# Side-chain chemistry of a minibinder against a YlbF family regulator

The site on this target, a YlbF family regulator from a Verrucomicrobiota bacterium, posed a problem of mixed chemistry. Its helices presented aromatic and aliphatic side chains among glutamines, serines and charged residues, so a binder had to cover nonpolar surface without stranding polar groups away from water or a partner. The starting design, a 70-residue minibinder, faced it with two helices. All structures and binding effects described here were computed, and none was measured.

Target sequence: MNVLAEPVGVIQKTQDLCQSLLELPNFNELRGKVDAFMADEMAKYSYQMLTERSQMLQEKQSAGAPITDEEIAQYEALRDTFLKNTVATSFIEAQKEIQALQETVNQYFSKTFEIGRVPQAADFESCGSGCGCH

Starting binder sequence: MPSSDEWRQIIEEARKLIYVNEMLISDAKRRKARNGGDDNPELDEMIKELEEERDFWKSWLRFFEAFAAA

The two are predicted to dock like this:
Amino acid sequence: MNVLAEPVGVIQKTQDLCQSLLELPNFNELRGKVDAFMADEMAKYSYQMLTERSQMLQEKQSAGAPITDEEIAQYEALRDTFLKNTVATSFIEAQKEIQALQETVNQYFSKTFEIGRVPQAADFESCGSGCGCH
Amino acid sequence: MPSSDEWRQIIEEARKLIYVNEMLISDAKRRKARNGGDDNPELDEMIKELEEERDFWKSWLRFFEAFAAA
Repeated sequence: MNVLAEPVGVIQKTQDLCQSLLELPNFNELRGKVDAFMADEMAKYSYQMLTERSQMLQEKQSAGAPITDEEIAQYEALRDTFLKNTVATSFIEAQKEIQALQETVNQYFSKTFEIGRVPQAADFESCGSGCGCH
Repeated sequence: MPSSDEWRQIIEEARKLIYVNEMLISDAKRRKARNGGDDNPELDEMIKELEEERDFWKSWLRFFEAFAAA
């Protein structure tokens, strides 16, 4: 906890938020998908192969060498292999749900700082991140 | 749950994916400019797909950064 933390109820309310996250119907399933990805040797190997190919292309670019269509196709094949791995796709779905939760919490925090009062739904209609406008 | 070293490794790897996609986007845009900006639907579609992939990997990176900052 940093020196900016306010112990006058802020920590308690943050713990209440954490409890509410644990009570979401699928929260433990999302945690399980993250843990499964991090423990899966095939998914991690596939990810590592993809990123090693990416490093090679970066090094060629830095050396001024042209990137060939074959090298692009090899990158695309490794990307497709990773994105076909069911542990990876389950994690990608979980990642999106977790990020949406994080974004909602961040939006309320940021809006509170901006307007100096507790936000209501109407406060986000001016194209906050939850709004469908561009 | 993964260690901070495991999160950091995935983050560094994600940066490589973002770099490659930005590099390929830049190259495709230069090819389009060399042709005078003429209609090239195949090249336009390739640029769109690369931009979507880059944005996907940026979201991927942001996710891991949130957990590694703990």

Each trial introduced mutations into the best binder so far, called the reference.

## Trial 1: Alanine in place of Val20, threonine in place of Arg62

This pair was predicted to weaken binding greatly, and the variant could not be placed reliably on the target. Binder Val20 had rested against target Ser54, Leu57 and Tyr75, whereas Arg62 had only grazed target Gln99. Lost packing at position 20 was a plausible cause, although the mutations were not tested separately.

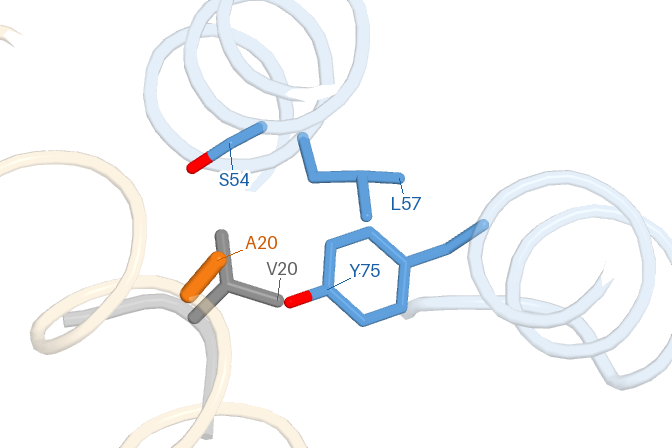
Alanine in place of binder Val20, with the old side chain gray, the new one orange, and target Ser54, Leu57 and Tyr75 blue. Only one of the repeated predictions is pictured each time, with dashes for its possible hydrogen bonds; the text follows the consensus of the predictions, so the two can differ.

## Trial 2: Alanine in place of Leu24, histidine in place of Phe63

The variant was far inferior by the score and gave no dependable complex. Binder Leu24 had covered target Ile72, and Phe63 had lain against target Phe91, Gln95, Ile98 and Gln99. Alanine shortened one hydrophobic side chain and histidine made the other more polar, so either could have been responsible.

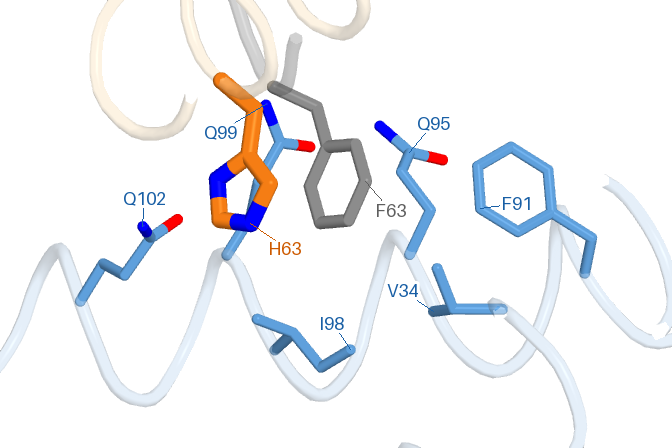
Histidine in place of Phe63, overlaid on the reference pose near target Val34, Phe91, Gln95 and Ile98.

## Trial 3: Isoleucine in place of Trp57, asparagine in place of Phe63

Together these mutations were predicted to be very harmful, leaving the binding mode uncertain. Binder Trp57 had contacted target Leu50 and Phe82, while Phe63 had occupied the patch around target Phe91. Removing both aromatic side chains probably stripped too much nonpolar surface from the binder's second helix.

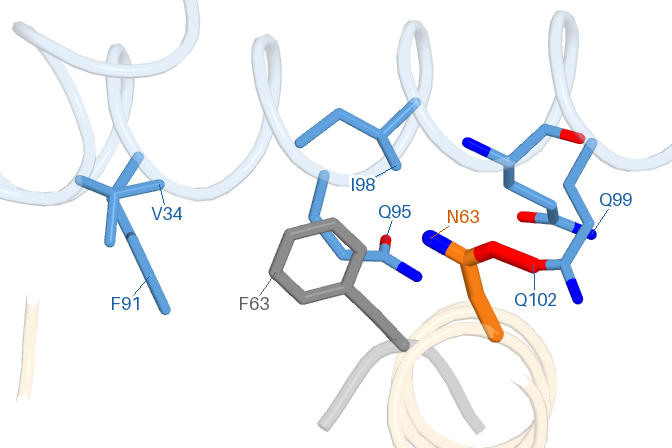
Asparagine in place of Phe63, beside target Phe91, Gln95, Ile98 and Gln99.

## Trial 4: Phenylalanine in place of Glu13, asparagine in place of Ala66

Predicted binding weakened sharply, and no trustworthy arrangement emerged. Binder Glu13 had lain along target Tyr47 and Thr51, and Ala66 had scarcely reached target Gln102. A bulky ring may have crowded the interface, or asparagine, a poor helix former, may have unsettled the second helix.

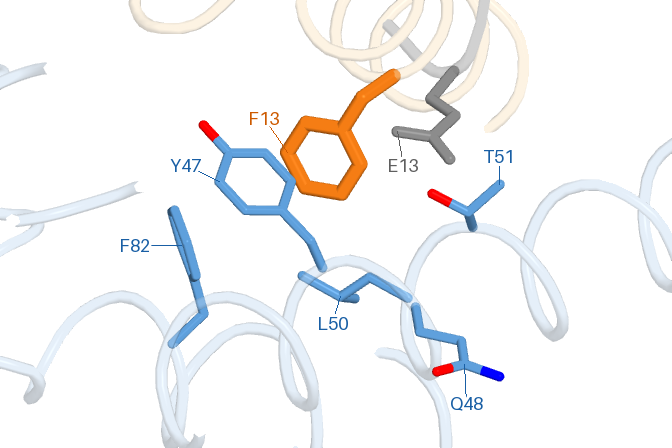
Phenylalanine in place of Glu13, near target Tyr47, Leu50 and Thr51.

## Trial 5: Serine in place of Lys16

This mutation was predicted to strengthen binding, and the variant became the reference. Lysine had simply leaned on target Gln55. Serine kept that contact and formed hydrogen bonds with target Ser54 and Gln58 and with the backbone of Ser54 and Gln55. Binder Leu17 also gained contact with target Ser54. The small hydroxyl side chain apparently allowed a closer polar fit, outweighing losses such as the hydrogen bond from binder Glu53 to target Tyr75.

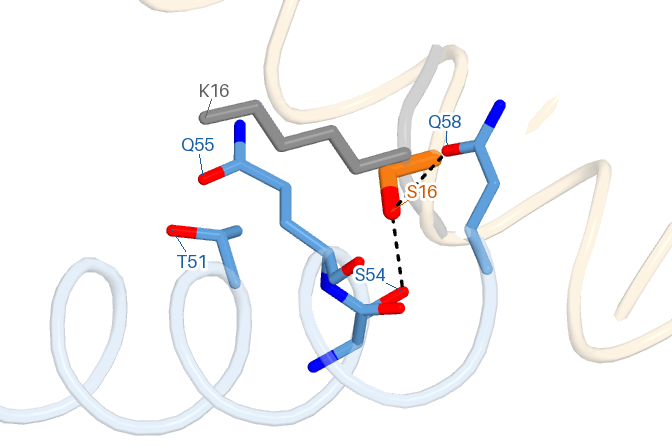
Serine in place of Lys16, with target Thr51, Ser54, Gln55 and Gln58.

## Trial 6: Glutamine in place of Glu53, tyrosine in place of Phe63

By the score, this variant was far inferior to the new reference. Glutamine exchanged the salt bridge to target Arg79 for a hydrogen bond, while tyrosine retained the ring's contacts with target Val34, Phe91, Gln95 and Ile98. Binder Ser16 and Asn21 lost hydrogen bonds to target Gln58 and Tyr75, respectively. The cost could have come from the missing charge or from a hydroxyl in largely nonpolar surroundings.

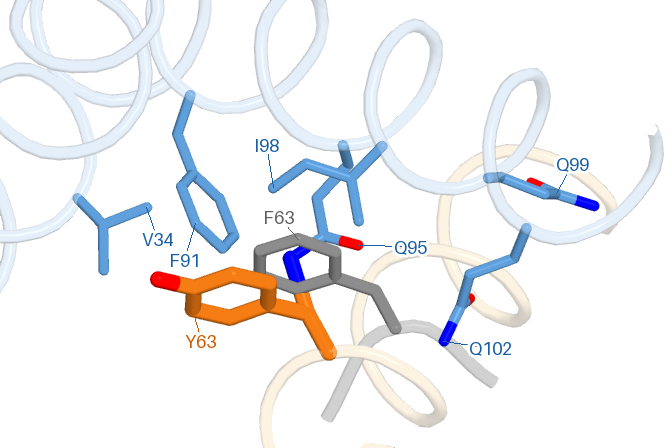
Tyrosine in place of Phe63, among target Val34, Phe91, Gln95 and Ile98.

## Trial 7: Leucine in place of Pro2

This single mutation was predicted to be very harmful. Both residues touched target Met38 from the binder's N-terminal loop, so the contacts did not explain the result. Proline's restraint on the backbone may have mattered.

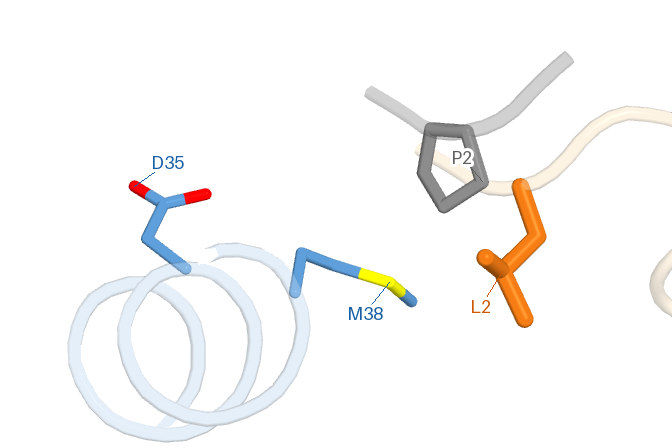
Leucine in place of Pro2, near target Asp35 and Met38.

## Trial 8: Methionine in place of Leu17

Methionine was predicted to weaken binding severely, and the complex could no longer be modelled with confidence. Leucine had sat in the binder's first helix among target Tyr47, Leu50, Thr51, Ser54 and Tyr75. Because the replacement was also hydrophobic, the result suggested a need for leucine's compact, branched shape.

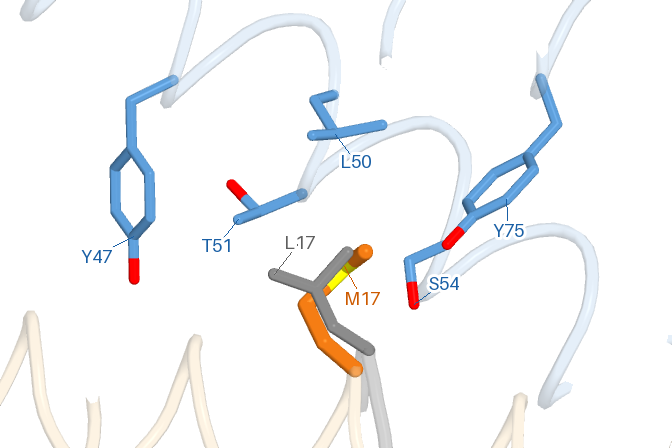
Methionine in place of Leu17, with target Tyr47, Leu50, Thr51, Ser54 and Tyr75.

## Trial 9: Threonine in place of Glu13, alanine in place of Ser16

The double mutant was far inferior by the score, with no reliable placement on the target. Alanine lacked the hydroxyl through which binder Ser16 had engaged target Ser54, Gln55 and Gln58, and threonine altered the surface facing target Tyr47 and Thr51. Loss of the serine's hydrogen bonds plausibly contributed, but was not isolated.

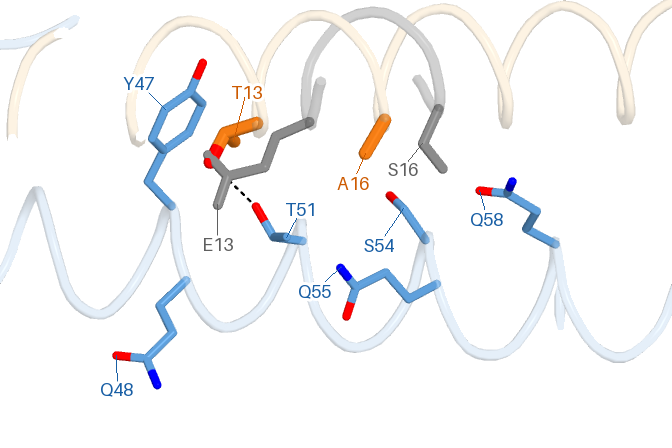
Alanine in place of Ser16 and threonine in place of Glu13, near target Tyr47, Thr51, Ser54, Gln55 and Gln58.

## Trial 10: Leucine in place of Ile10, arginine in place of Glu42

The pair was predicted to be helpful, and both mutations were carried forward. Leucine kept isoleucine's packing against target Met38 and Tyr47, though not its backbone hydrogen bond to Tyr47. Binder position 42 made no persistent target contact before or after. Binder Glu53 regained its hydrogen bond to target Tyr75, while binder Ala14 and Ser16 lost hydrogen bonds involving backbone atoms. These mixed changes did not clearly account for the gain.

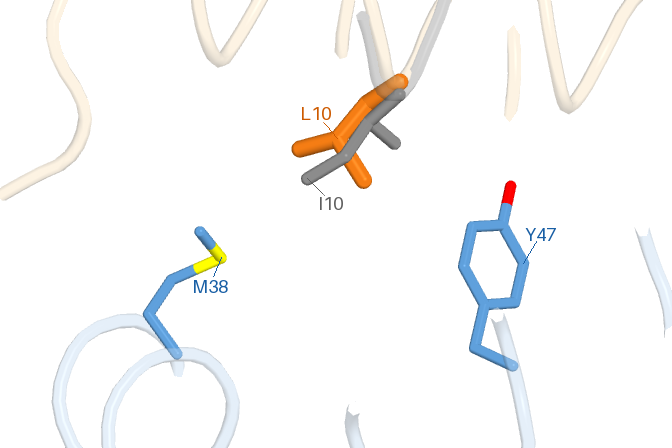
Leucine in place of Ile10, beside target Met38 and Tyr47.

## Trial 11: Phenylalanine in place of Leu17, leucine in place of Phe56

A large weakening of binding was predicted, and the binder's position became uncertain. Binder Leu17 had fitted against target Tyr47, Leu50, Thr51 and Tyr75, and Phe56 against target Leu83 and Ile92. As with methionine, a poor fit at position 17 seemed likely, though the second mutation may have contributed.

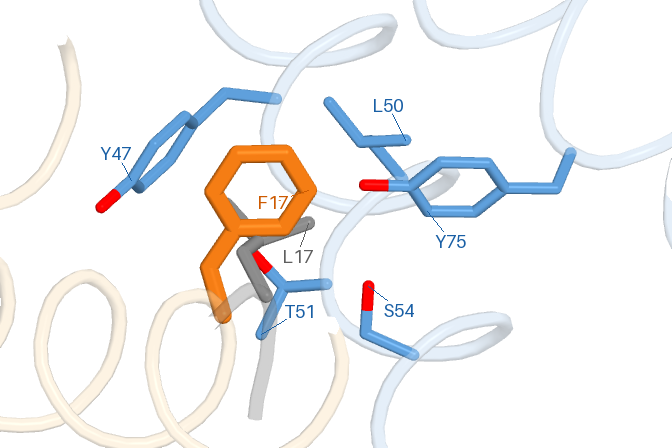
Phenylalanine in place of Leu17, among target Tyr47, Leu50, Thr51 and Tyr75.

## Trial 12: Threonine in place of Glu13

On its own, threonine was inferior by the score. It preserved contact with target Tyr47 and Thr51 and added a hydrogen bond to Thr51, and further hydrogen bonds appeared nearby. However, binder Leu17 lost its packing against those same target residues. The β-branched side chain may have disturbed the local helical fit by more than the new bonds could repay.

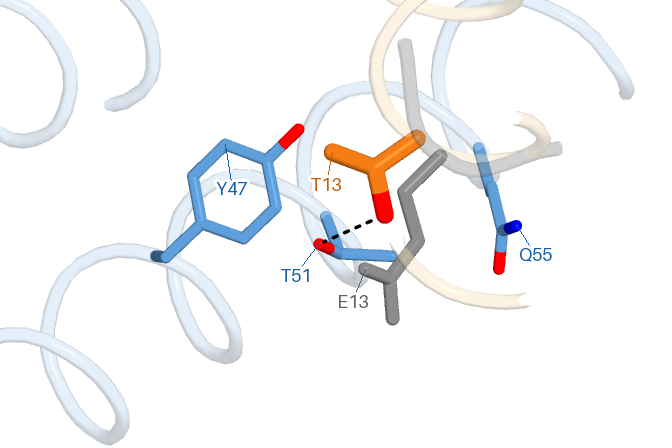
Threonine in place of Glu13, with target Tyr47, Thr51 and Gln55.

## Trial 13: Tryptophan in place of Ala66

Tryptophan was predicted to be harmless but offered no clear gain, and the reference was kept. It lay against target Ile98 and Gln102, where alanine had only brushed Gln102, and binder Ser16 recovered hydrogen bonds. This edge of the interface apparently had room for bulk without rewarding it.

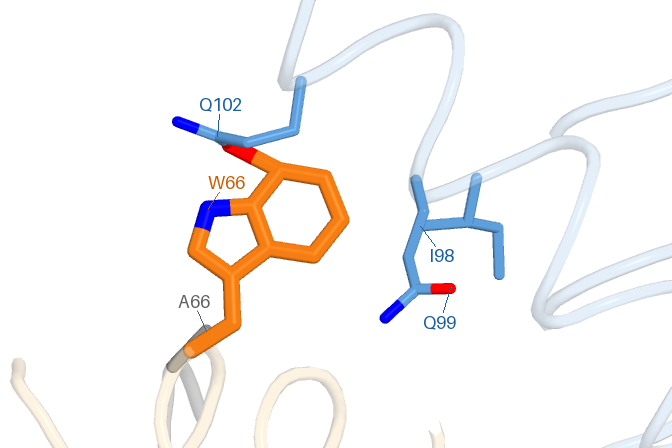
Tryptophan in place of Ala66, near target Ile98, Gln99 and Gln102.

## Trial 14: Arginine in place of Asp27, aspartate in place of Phe56

This variant was superior by the score and became the reference. Aspartate gave up phenylalanine's contacts with target Leu83 and Ile92 for a salt bridge to target Lys96. Arginine lightly touched target Ile67, Asp69 and Ile72, where binder Asp27 had made no lasting contact. Binder Ser16 gained hydrogen bonds, while binder Asn21 and Glu53 lost theirs to target Tyr75. Better charge matching at either mutated position could have explained the gain.

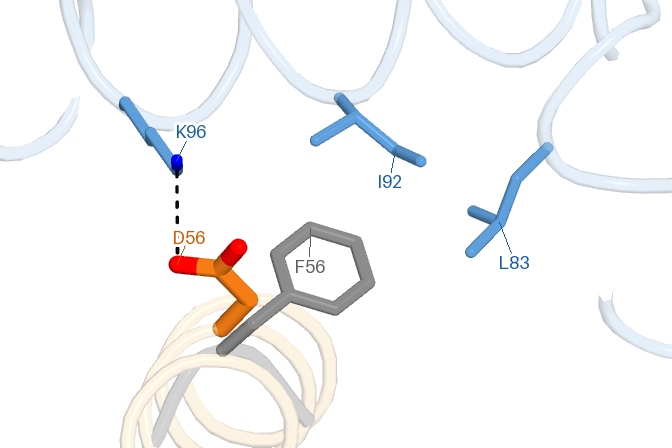
Aspartate in place of Phe56, with target Leu83, Ile92 and Lys96.

## Trial 15: Threonine in place of Ser59

Predicted binding was essentially unchanged, and serine was retained. Its hydrogen bonds to target Gln95 and Gln99 gave way in the variant to packing against the same residues. Binder Phe67 gained contact with target Leu30 and Val34, while binder Phe63 lost target Phe91. The gains and losses appeared to cancel.

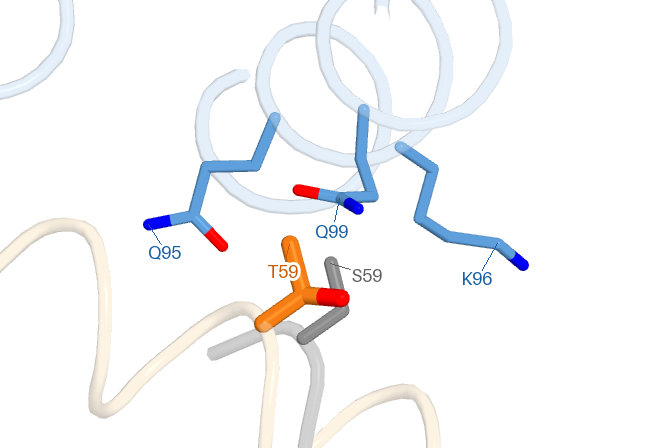
Threonine in place of Ser59, beside target Gln95, Lys96 and Gln99.

## Trial 16: Tyrosine in place of Trp7, glutamate in place of Asn21

The pair was about level with the reference by the score and was not adopted. Neither aromatic residue at binder position 7 steadily engaged the target, nor had Asn21 in this reference. Glutamate added a hydrogen bond to target Tyr75 and a salt bridge to target Arg79. The cost of desolvating its charge, or the accompanying mutation, may have offset them.

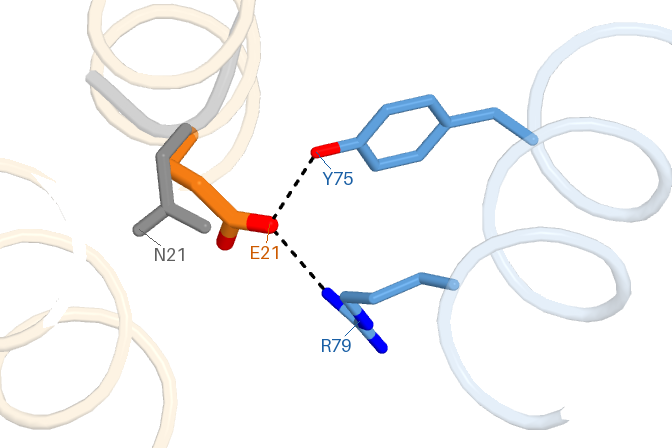
Glutamate in place of Asn21, near target Tyr75 and Arg79.

## Trial 17: Methionine in place of Asp56, valine in place of Phe64

These mutations were predicted to weaken binding. Methionine touched target Ile92 but forfeited the salt bridge to target Lys96, and valine lost phenylalanine's contact with target Phe91. Either loss could have outweighed a new contact between binder Trp57 and target Tyr47.

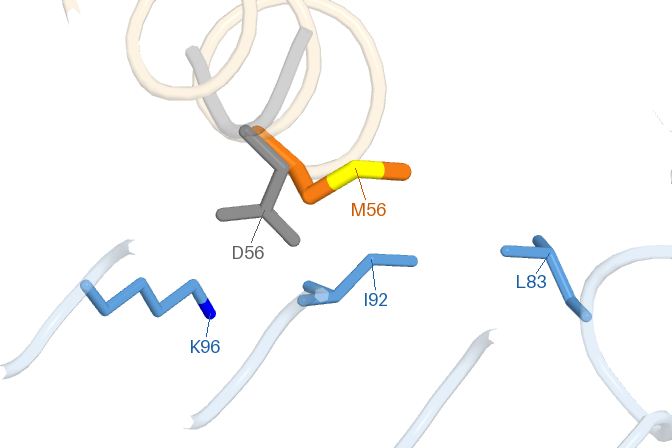
Methionine in place of Asp56, with target Leu83, Ile92 and Lys96.

## Trial 18: Glycine in place of Glu13

Glycine was predicted to be harmless, without displacing the reference. It only skimmed target Tyr47, Thr51 and Gln55, but binder Leu10 and Ala14 gained backbone hydrogen bonds to target Tyr47, and binder Leu17 regained target Tyr75. Glutamate's packing thus seemed replaceable, suggesting that threonine's earlier penalty arose from its shape more than from the missing charge.

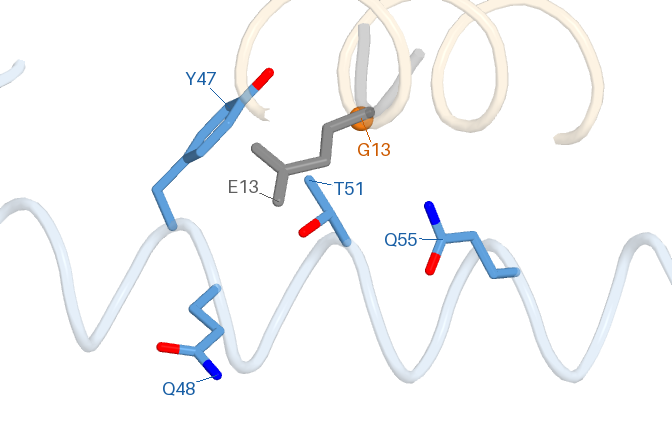
Glycine in place of Glu13, near target Tyr47, Gln48, Thr51 and Gln55.

## The final design

The best design was the variant from trial 14, far superior to the start by the score. It carried leucine in place of Ile10, serine in place of Lys16, arginine in place of both Asp27 and Glu42, and aspartate in place of Phe56. Its interface was predicted with confidence.

Final binder sequence: MPSSDEWRQLIEEARSLIYVNEMLISRAKRRKARNGGDDNPRLDEMIKELEEERDDWKSWLRFFEAFAAA

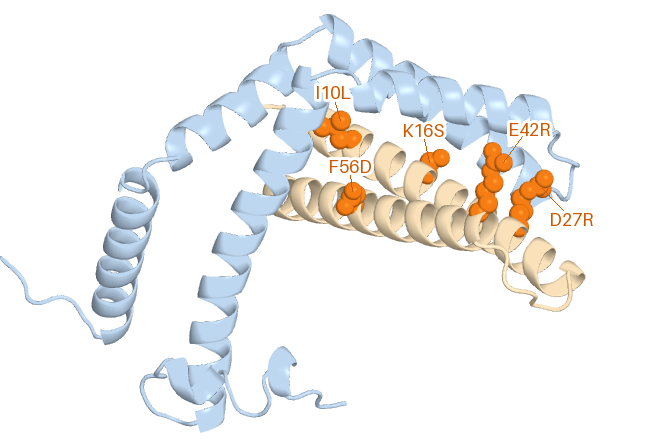
The final complex, with the target pale blue, the binder pale orange and side chains that differ from the start as orange spheres.

## What the predictions favored

On the binder's first helix, the predictions favored leucine at position 17, against target Tyr47, Leu50 and Thr51, and a small hydrogen-bonding serine at 16, facing target Ser54, Gln55 and Gln58. Binder Val20 and Leu24 extended the aliphatic surface, and proline was preferred to leucine at position 2.

On the second helix, binder Trp57, Trp60, Phe63 and Phe64 covered the nonpolar region around target Phe82 and Phe91, although Trp60 was never varied and the others changed only in double mutants. The favored charges complemented the target's: binder Glu53 at target Arg79, binder Asp56 at target Lys96 and, more tentatively, binder Arg27 near target Asp69. These also rested on paired mutations.

Glycine at binder position 13, threonine at 59 and tryptophan at 66 were tolerated without predicted benefit, and added contacts alone did not ensure a gain. The predictions argued against reshaping Leu17 or placing threonine at 13 and, less conclusively, against shrinking the hydrophobic side chains, making position 63 more polar, or removing the Ser16 hydroxyl or the salt bridges.